# Side-chain swaps in a minibinder against a cyclophilin TM1367-like domain-containing protein

Target sequence: MEKRIRIRSGSTAVNAVLCDSATAAAVWAALPVEASASTWGDEIYFPVPVVQPLDDSAAEVVQVGDIGYWPSGKAFCIFFGPTPVSRGEEIRPASAVNIIGRVLDDARILKSVRDGDEVTIEPVP

Starting minibinder: QVPLDLREELSPGWAIRLVFKAARRERSSDETADAIRAMREELDRRGGPVRLAEVDEALGRLSPALRRAFRRLVRDHLERRRQ

Predicted structure:
Amino acid sequence: MEKRIRIRSGSTAVNAVLCDSATAAAVWAALPVEASASTWGDEIYFPVPVVQPLDDSAAEVVQVGDIGYWPSGKAFCIFFGPTPVSRGEEIRPASAVNIIGRVLDDARILKSVRDGDEVTIEPVP
Amino acid sequence: QVPLDLREELSPGWAIRLVFKAARRERSSDETADAIRAMREELDRRGGPVRLAEVDEALGRLSPALRRAFRRLVRDHLERRRQ
């Protein structure tokens, strides 16, 4: 069964899919999630009630639309462009994240999300 | 206003996030941005917990406004961590 989710903030919404890792499964099991978003360059992130260590998917550079889990902040992270620590056009988290999924739509529409905006994640049947 | 406990520690990733967020809000100069990138490289190389006093002192040498912005962000962060 493919773990499809909908990530929404205000009038902005994207569909995404979670992968088969233990971290992704823990996030899936915690849905629905509601949290206050933070921005960091072309990344938004927010806490989820999930505690997981870095796993074999850990990445220090990611791609547009990647969804990461950042252990330091227990955070669900969505990347859609360069961050403050990126070199050139690379997309670089503050520190390594587990890759737990990807956005299926154009992730760059999330550029409209601001600090403090409410974000929800819901499972999609 | 309650003084920030400078004995507190952050992960390198949190230190980097909060320093760069403060720099963005203060619209720091290119020279200051370069100094912050050098700080990031040093923190990444070292890899262990980062003491607030160390970052606070370094930011204070760069810009008093940047240090104040950093202290506000850290205060908020530590309050959330206690929750």

All structures here are computed, and the effects on binding are predictions that no experiment has checked.

## R40K

Arg40, on the binder's second helix, rests against the target's Val85, near the target's Arg87 and Arg92. What happens when it becomes lysine?

Predicted affinity increases greatly. Lys40 still touches Val85 but no longer crowds the two arginines, so reduced charge repulsion is the likely reason. The binder's Lys21 also gains contact with the target's Trp40. This variant becomes the template, the design on which the next swaps are made and judged.

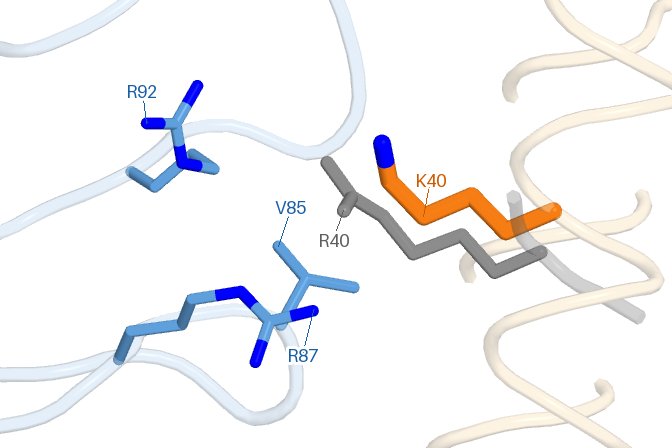
R40K, with the old side chain in gray, the new one in orange, and the target's Val85, Arg87 and Arg92 in blue. In every panel, a dashed line is a polar contact in that particular model; the text counts only contacts that most of the models share.

## R17Y

On the binder's first helix, Arg17 lies against the target's Trp40, Tyr45, Trp70 and Ala94, makes a backbone hydrogen bond to Trp40 and forms a salt bridge with Glu43. Can tyrosine take its place?

The modelled interaction gets much weaker, and no reliable binding arrangement emerges. A rigid, neutral ring probably cannot reproduce arginine's fit or its pairing with Glu43.

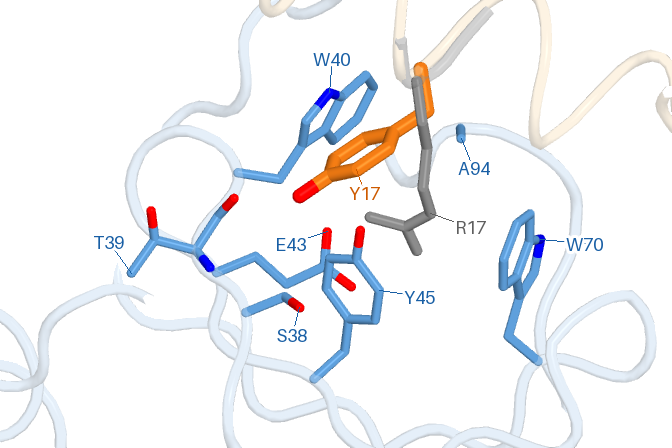
R17Y, overlaid on the template's pose, with target residues including Trp40, Glu43, Tyr45 and Trp70.

## F20M

Phe20, also on the binder's first helix, covers Pro84 and Val85 in a target loop. How does methionine fare there?

Predicted affinity decreases sharply, and the binder's placement becomes uncertain. Methionine is hydrophobic too, so the loop may need the broad, rigid face of a ring.

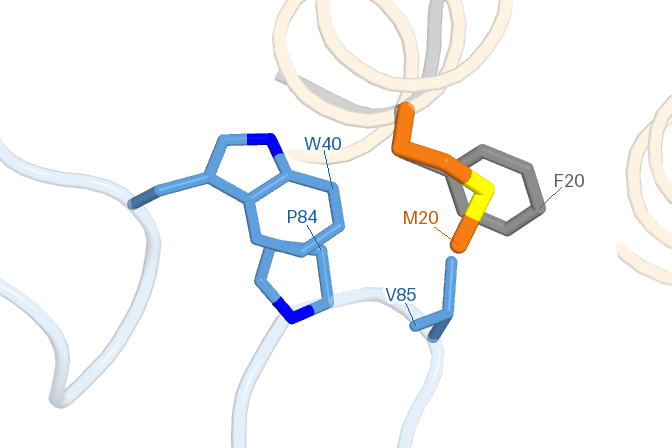
F20M, superimposed on the template's pose, beside the target's Trp40, Pro84 and Val85.

## W14Y

Trp14 of the binder's first helix touches the target's Tyr45, Trp70, Ser72 and Gly73, and hydrogen-bonds to the Ser72 backbone. What does a change to tyrosine do?

It is predicted to destabilize the complex greatly. Tyr14 keeps Tyr45, Trp70 and Gly73 but loses Ser72 entirely, and the binder's Ile16 leaves the target's Trp40. Tryptophan's larger ring system seems to fill this site while placing its NH where the backbone can accept it.

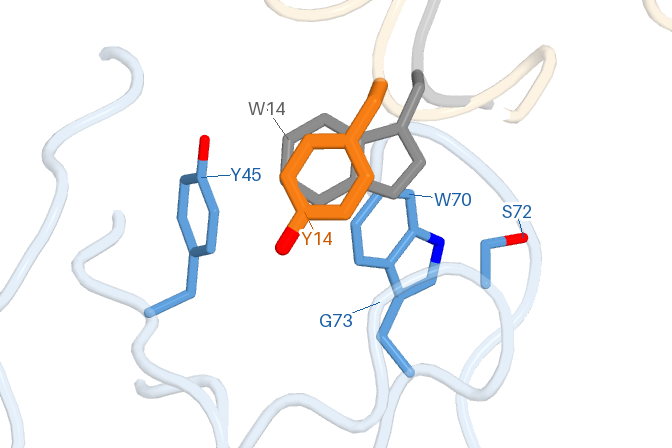
W14Y among the target's Tyr45, Trp70, Ser72 and Gly73.

## R17K

The binder's Arg17 pairs with the target's Glu43 amid aromatic rings. Is lysine, with the same charge, interchangeable with it?

Predicted affinity decreases steeply. Lys17 keeps the same contacts, salt bridge included, so these alone do not explain the result. Nearby, the binder's Phe20 gains the target's Trp40, but its Lys21 loses a hydrogen bond to the target's Thr39 and its Arg25 loses a salt bridge to the target's Asp115. Arginine's flat guanidinium group may seat the helix more precisely.

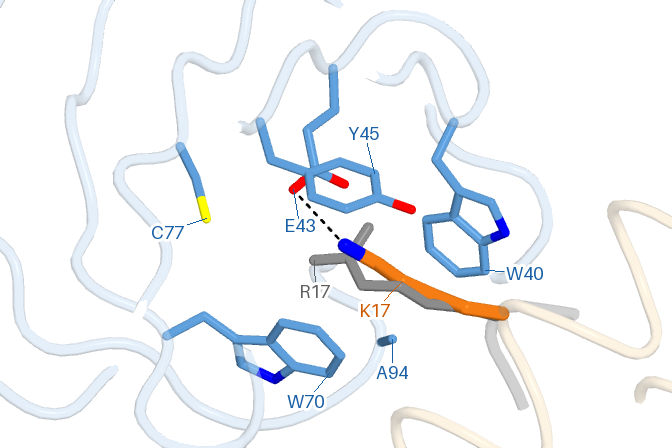
R17K with the target's Trp40, Glu43, Tyr45, Trp70, Cys77 and Ala94.

## R17T

Suppose the binder's Arg17, which reaches the target's Glu43 and Trp70, becomes a small, polar threonine. What follows?

The modelled interaction gets far weaker, with no dependable pose. Threonine is presumably too short to span the site, and it brings no charge.

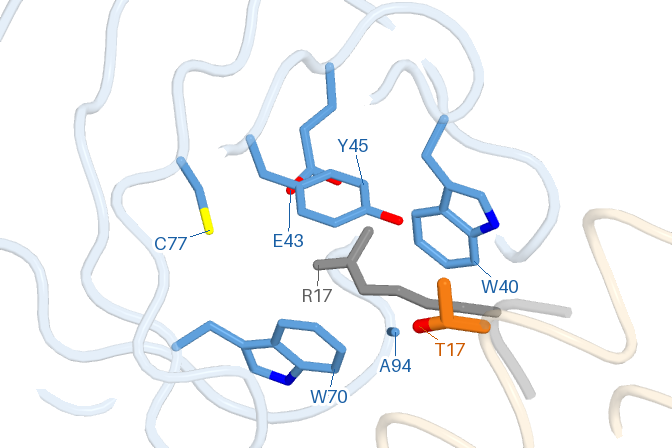
R17T near the target's Trp40, Glu43, Tyr45 and Trp70.

## R24V

Further along the binder's first helix, Arg24 only grazes the target's Gly41 and Pro84. What does valine do here?

Predicted affinity increases. Val24 settles against Pro84, whose nonpolar ring probably suits a compact hydrophobic neighbor better than a long charged one. The template now carries R24V/R40K.

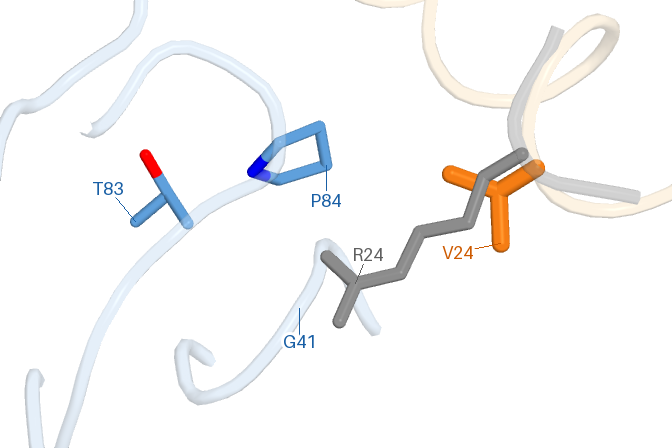
R24V beside the target's Gly41, Thr83 and Pro84.

## R80Y

Arg80, on the binder's fourth helix, has no lasting contact with the target. Does tyrosine make a difference?

The modelled interaction gets weaker, so the swap is left behind. Tyr80 reaches the target's Pro47, and the binder's Arg37 moves away from the target's like-charged Arg87, but Val24 loses the target's Pro84. The new contact may come at the price of shifting the main helix.

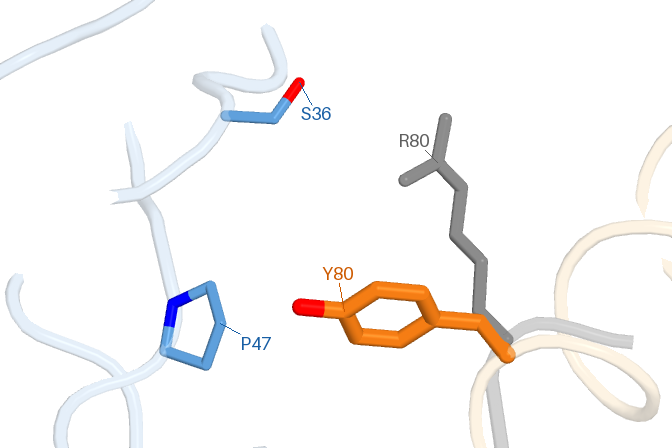
R80Y with the target's Ser36 and Pro47.

## V74A

The binder's Val74, on the same helix, also lacks a steady partner on the target. What if it shrinks to alanine?

Predicted affinity is essentially unchanged, and the template keeps valine. Ala74 finds no partner either, as expected for a position outside the interface.

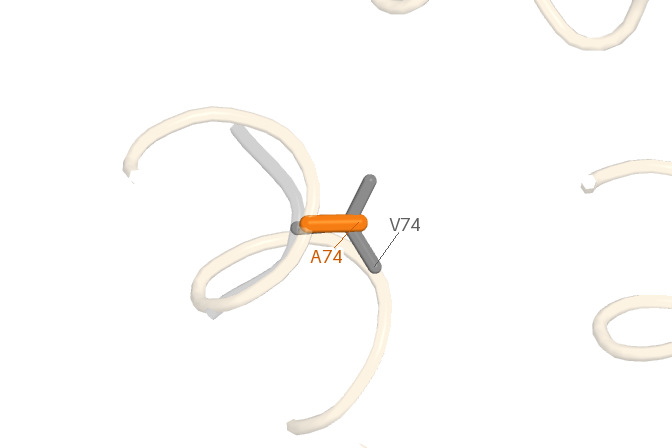
V74A, with no target residue near enough to be shown.

## K21A

On the binder's first helix, Lys21 hydrogen-bonds to the backbone and side chain of the target's Thr39, leans on Trp40 and forms a salt bridge with Asp115. How does alanine compare?

This step is predicted to destabilize the complex strongly. Ala21 merely brushes Trp40, and the binder's Ile16 loses that residue too. The missing polar bonds probably account for much of the cost.

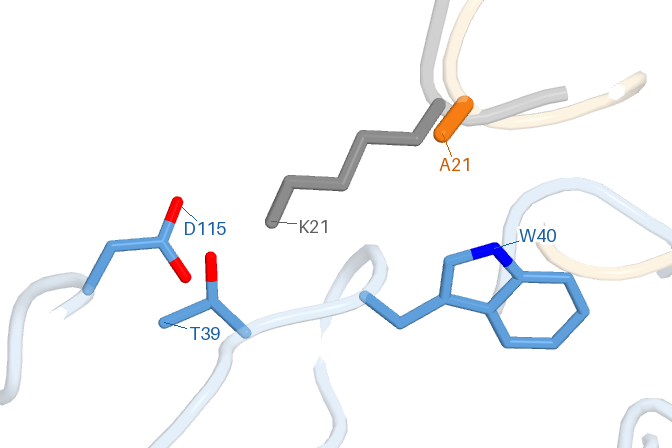
K21A facing the target's Thr39, Trp40 and Asp115.

## K21Y

Tyrosine offers a ring and a hydroxyl. Can it stand in for the binder's Lys21 against the target's Thr39, Trp40 and Asp115?

Predicted affinity decreases greatly, and the binder cannot be placed with confidence. A neutral ring likely cannot serve Thr39 and Asp115 as a flexible, charged chain does.

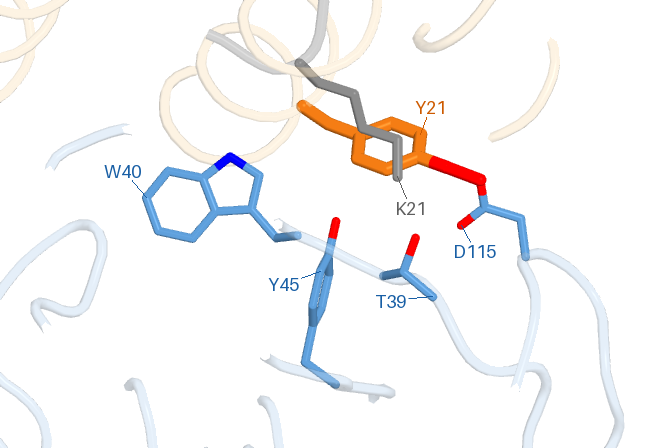
K21Y with the target's Thr39, Trp40, Tyr45 and Asp115.

## V24I

The binder's Val24 sits on the target's Pro84. What comes of isoleucine, one carbon larger?

The modelled interaction stays about as strong, and valine remains in the template. Ile24 only skims Pro84, while the binder's Arg37 is no longer close to the target's Arg87. The two small changes may offset each other.

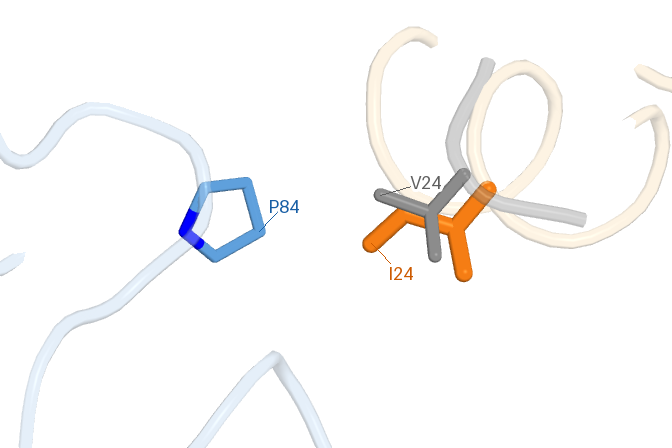
V24I next to the target's Pro84.

## F20D

In the current template, Phe20 contacts the target's Trp40, Pro84 and Val85. How does this patch receive aspartate?

The swap is predicted to destabilize the complex severely, leaving no trustworthy pose. As with methionine the ring is gone, and burying a carboxylate on a nonpolar surface probably adds a penalty.

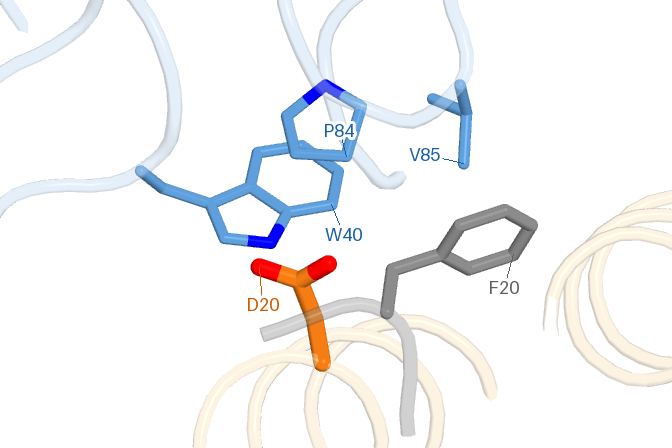
F20D beside the target's Trp40, Pro84 and Val85.

## R17F

Besides pairing with Glu43, the binder's Arg17 lies among the target's Trp40, Tyr45 and Trp70. Does phenylalanine suit that aromatic company?

The modelled interaction gets much weaker. Phe17 touches those rings and Ala94 but lacks the salt bridge and the backbone hydrogen bond. Elsewhere on the binder, Arg37 gains contact with the target's Arg87, while Ile16 loses Trp40 and Lys21 loses its bonds to Thr39. Packing alone appears insufficient here.

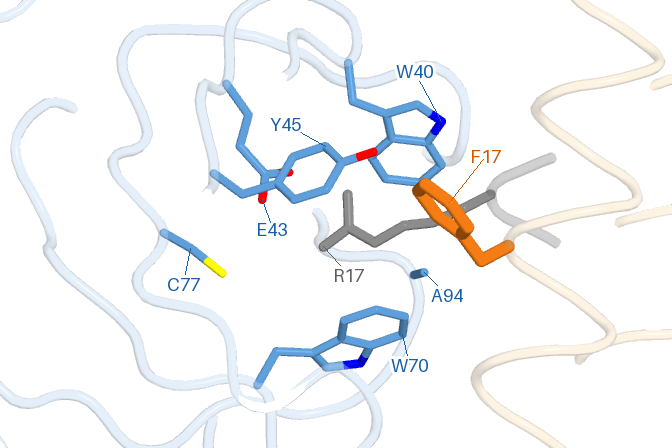
R17F amid the target's Trp40, Glu43, Tyr45, Trp70 and Ala94.

## K21W

The binder's Lys21 runs along the target's Trp40 and bonds with Thr39 and Asp115. What if a tryptophan lies there instead?

Predicted affinity decreases by a wide margin, and no clear binding mode appears. Bulk may contribute, but the loss shared with alanine and tyrosine is lysine's charged tip.

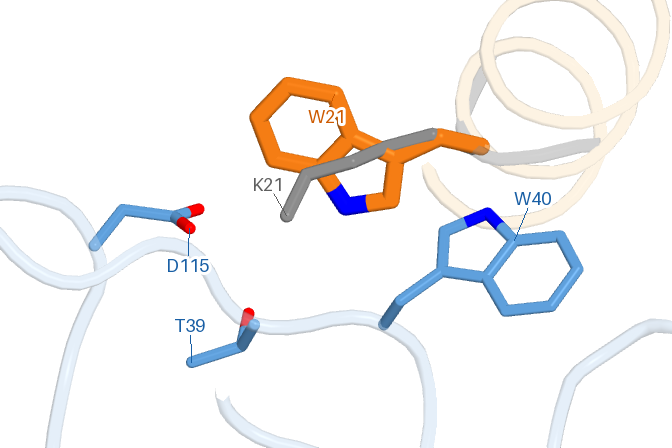
K21W, laid over the template's pose, with the target's Thr39, Trp40 and Asp115.

## R17V

The binder's Arg17 spans the target's Trp40, Glu43, Tyr45, Trp70 and Ala94. How does a compact, nonpolar valine fare?

This step is predicted to destabilize the complex greatly. Val17 keeps the backbone hydrogen bond and touches only Trp40 and Trp70. The binder's Arg37 gains a hydrogen bond to the target's Pro84 backbone, but Lys21 loses a bond to Thr39, Val24 leaves Pro84 and Arg25 parts from Asp115. An underfilled site seems to unsettle the rest of the helix.

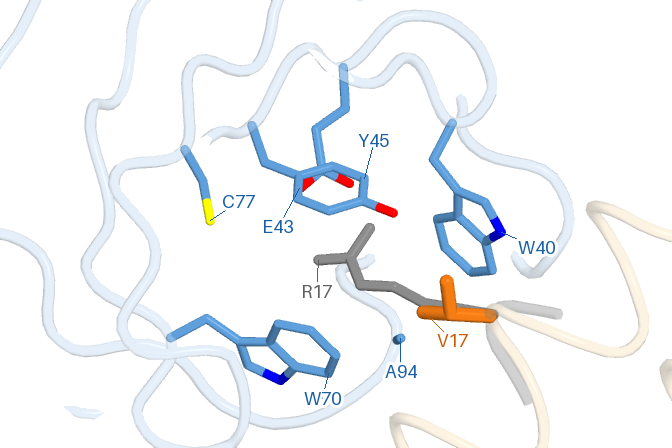
R17V with the target's Trp40, Glu43, Tyr45, Trp70 and Ala94.

## R24V/R40K

The best design of the series carries R24V/R40K. Its predicted affinity is far above that of the start, and its interface is modelled with confidence.

Its sequence: QVPLDLREELSPGWAIRLVFKAAVRERSSDETADAIRAMKEELDRRGGPVRLAEVDEALGRLSPALRRAFRRLVRDHLERRRQ

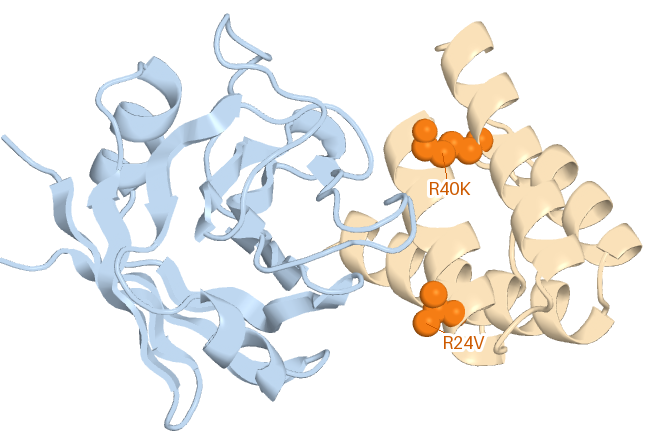
The whole complex, with the target in pale blue, the binder in pale orange, and the side chains changed by R24V/R40K as orange spheres.

What, then, does this target want? The predictions favor an interface carried by the binder's first helix. They call for tryptophan at 14 to reach the target's Ser72 backbone, arginine at 17 to lie among its aromatic rings and pair with Glu43, phenylalanine at 20 to cover Trp40, Pro84 and Val85, and lysine at 21 to link Thr39 and Asp115. Every replacement tried at these positions greatly lowers predicted affinity, even the conservative ones. The binder's Ile16 and Arg25 add contacts with Trp40 and Asp115, respectively, though no step tests them directly.

Near the target's Pro84 loop, the predictions favor valine or isoleucine at binder position 24 and lysine over arginine at 40. They argue against crowding the target's Arg87 and Arg92 with positive charge, trading the salt bridges at 17 and 21 for nonpolar packing, or adding a peripheral contact that disturbs the main helix.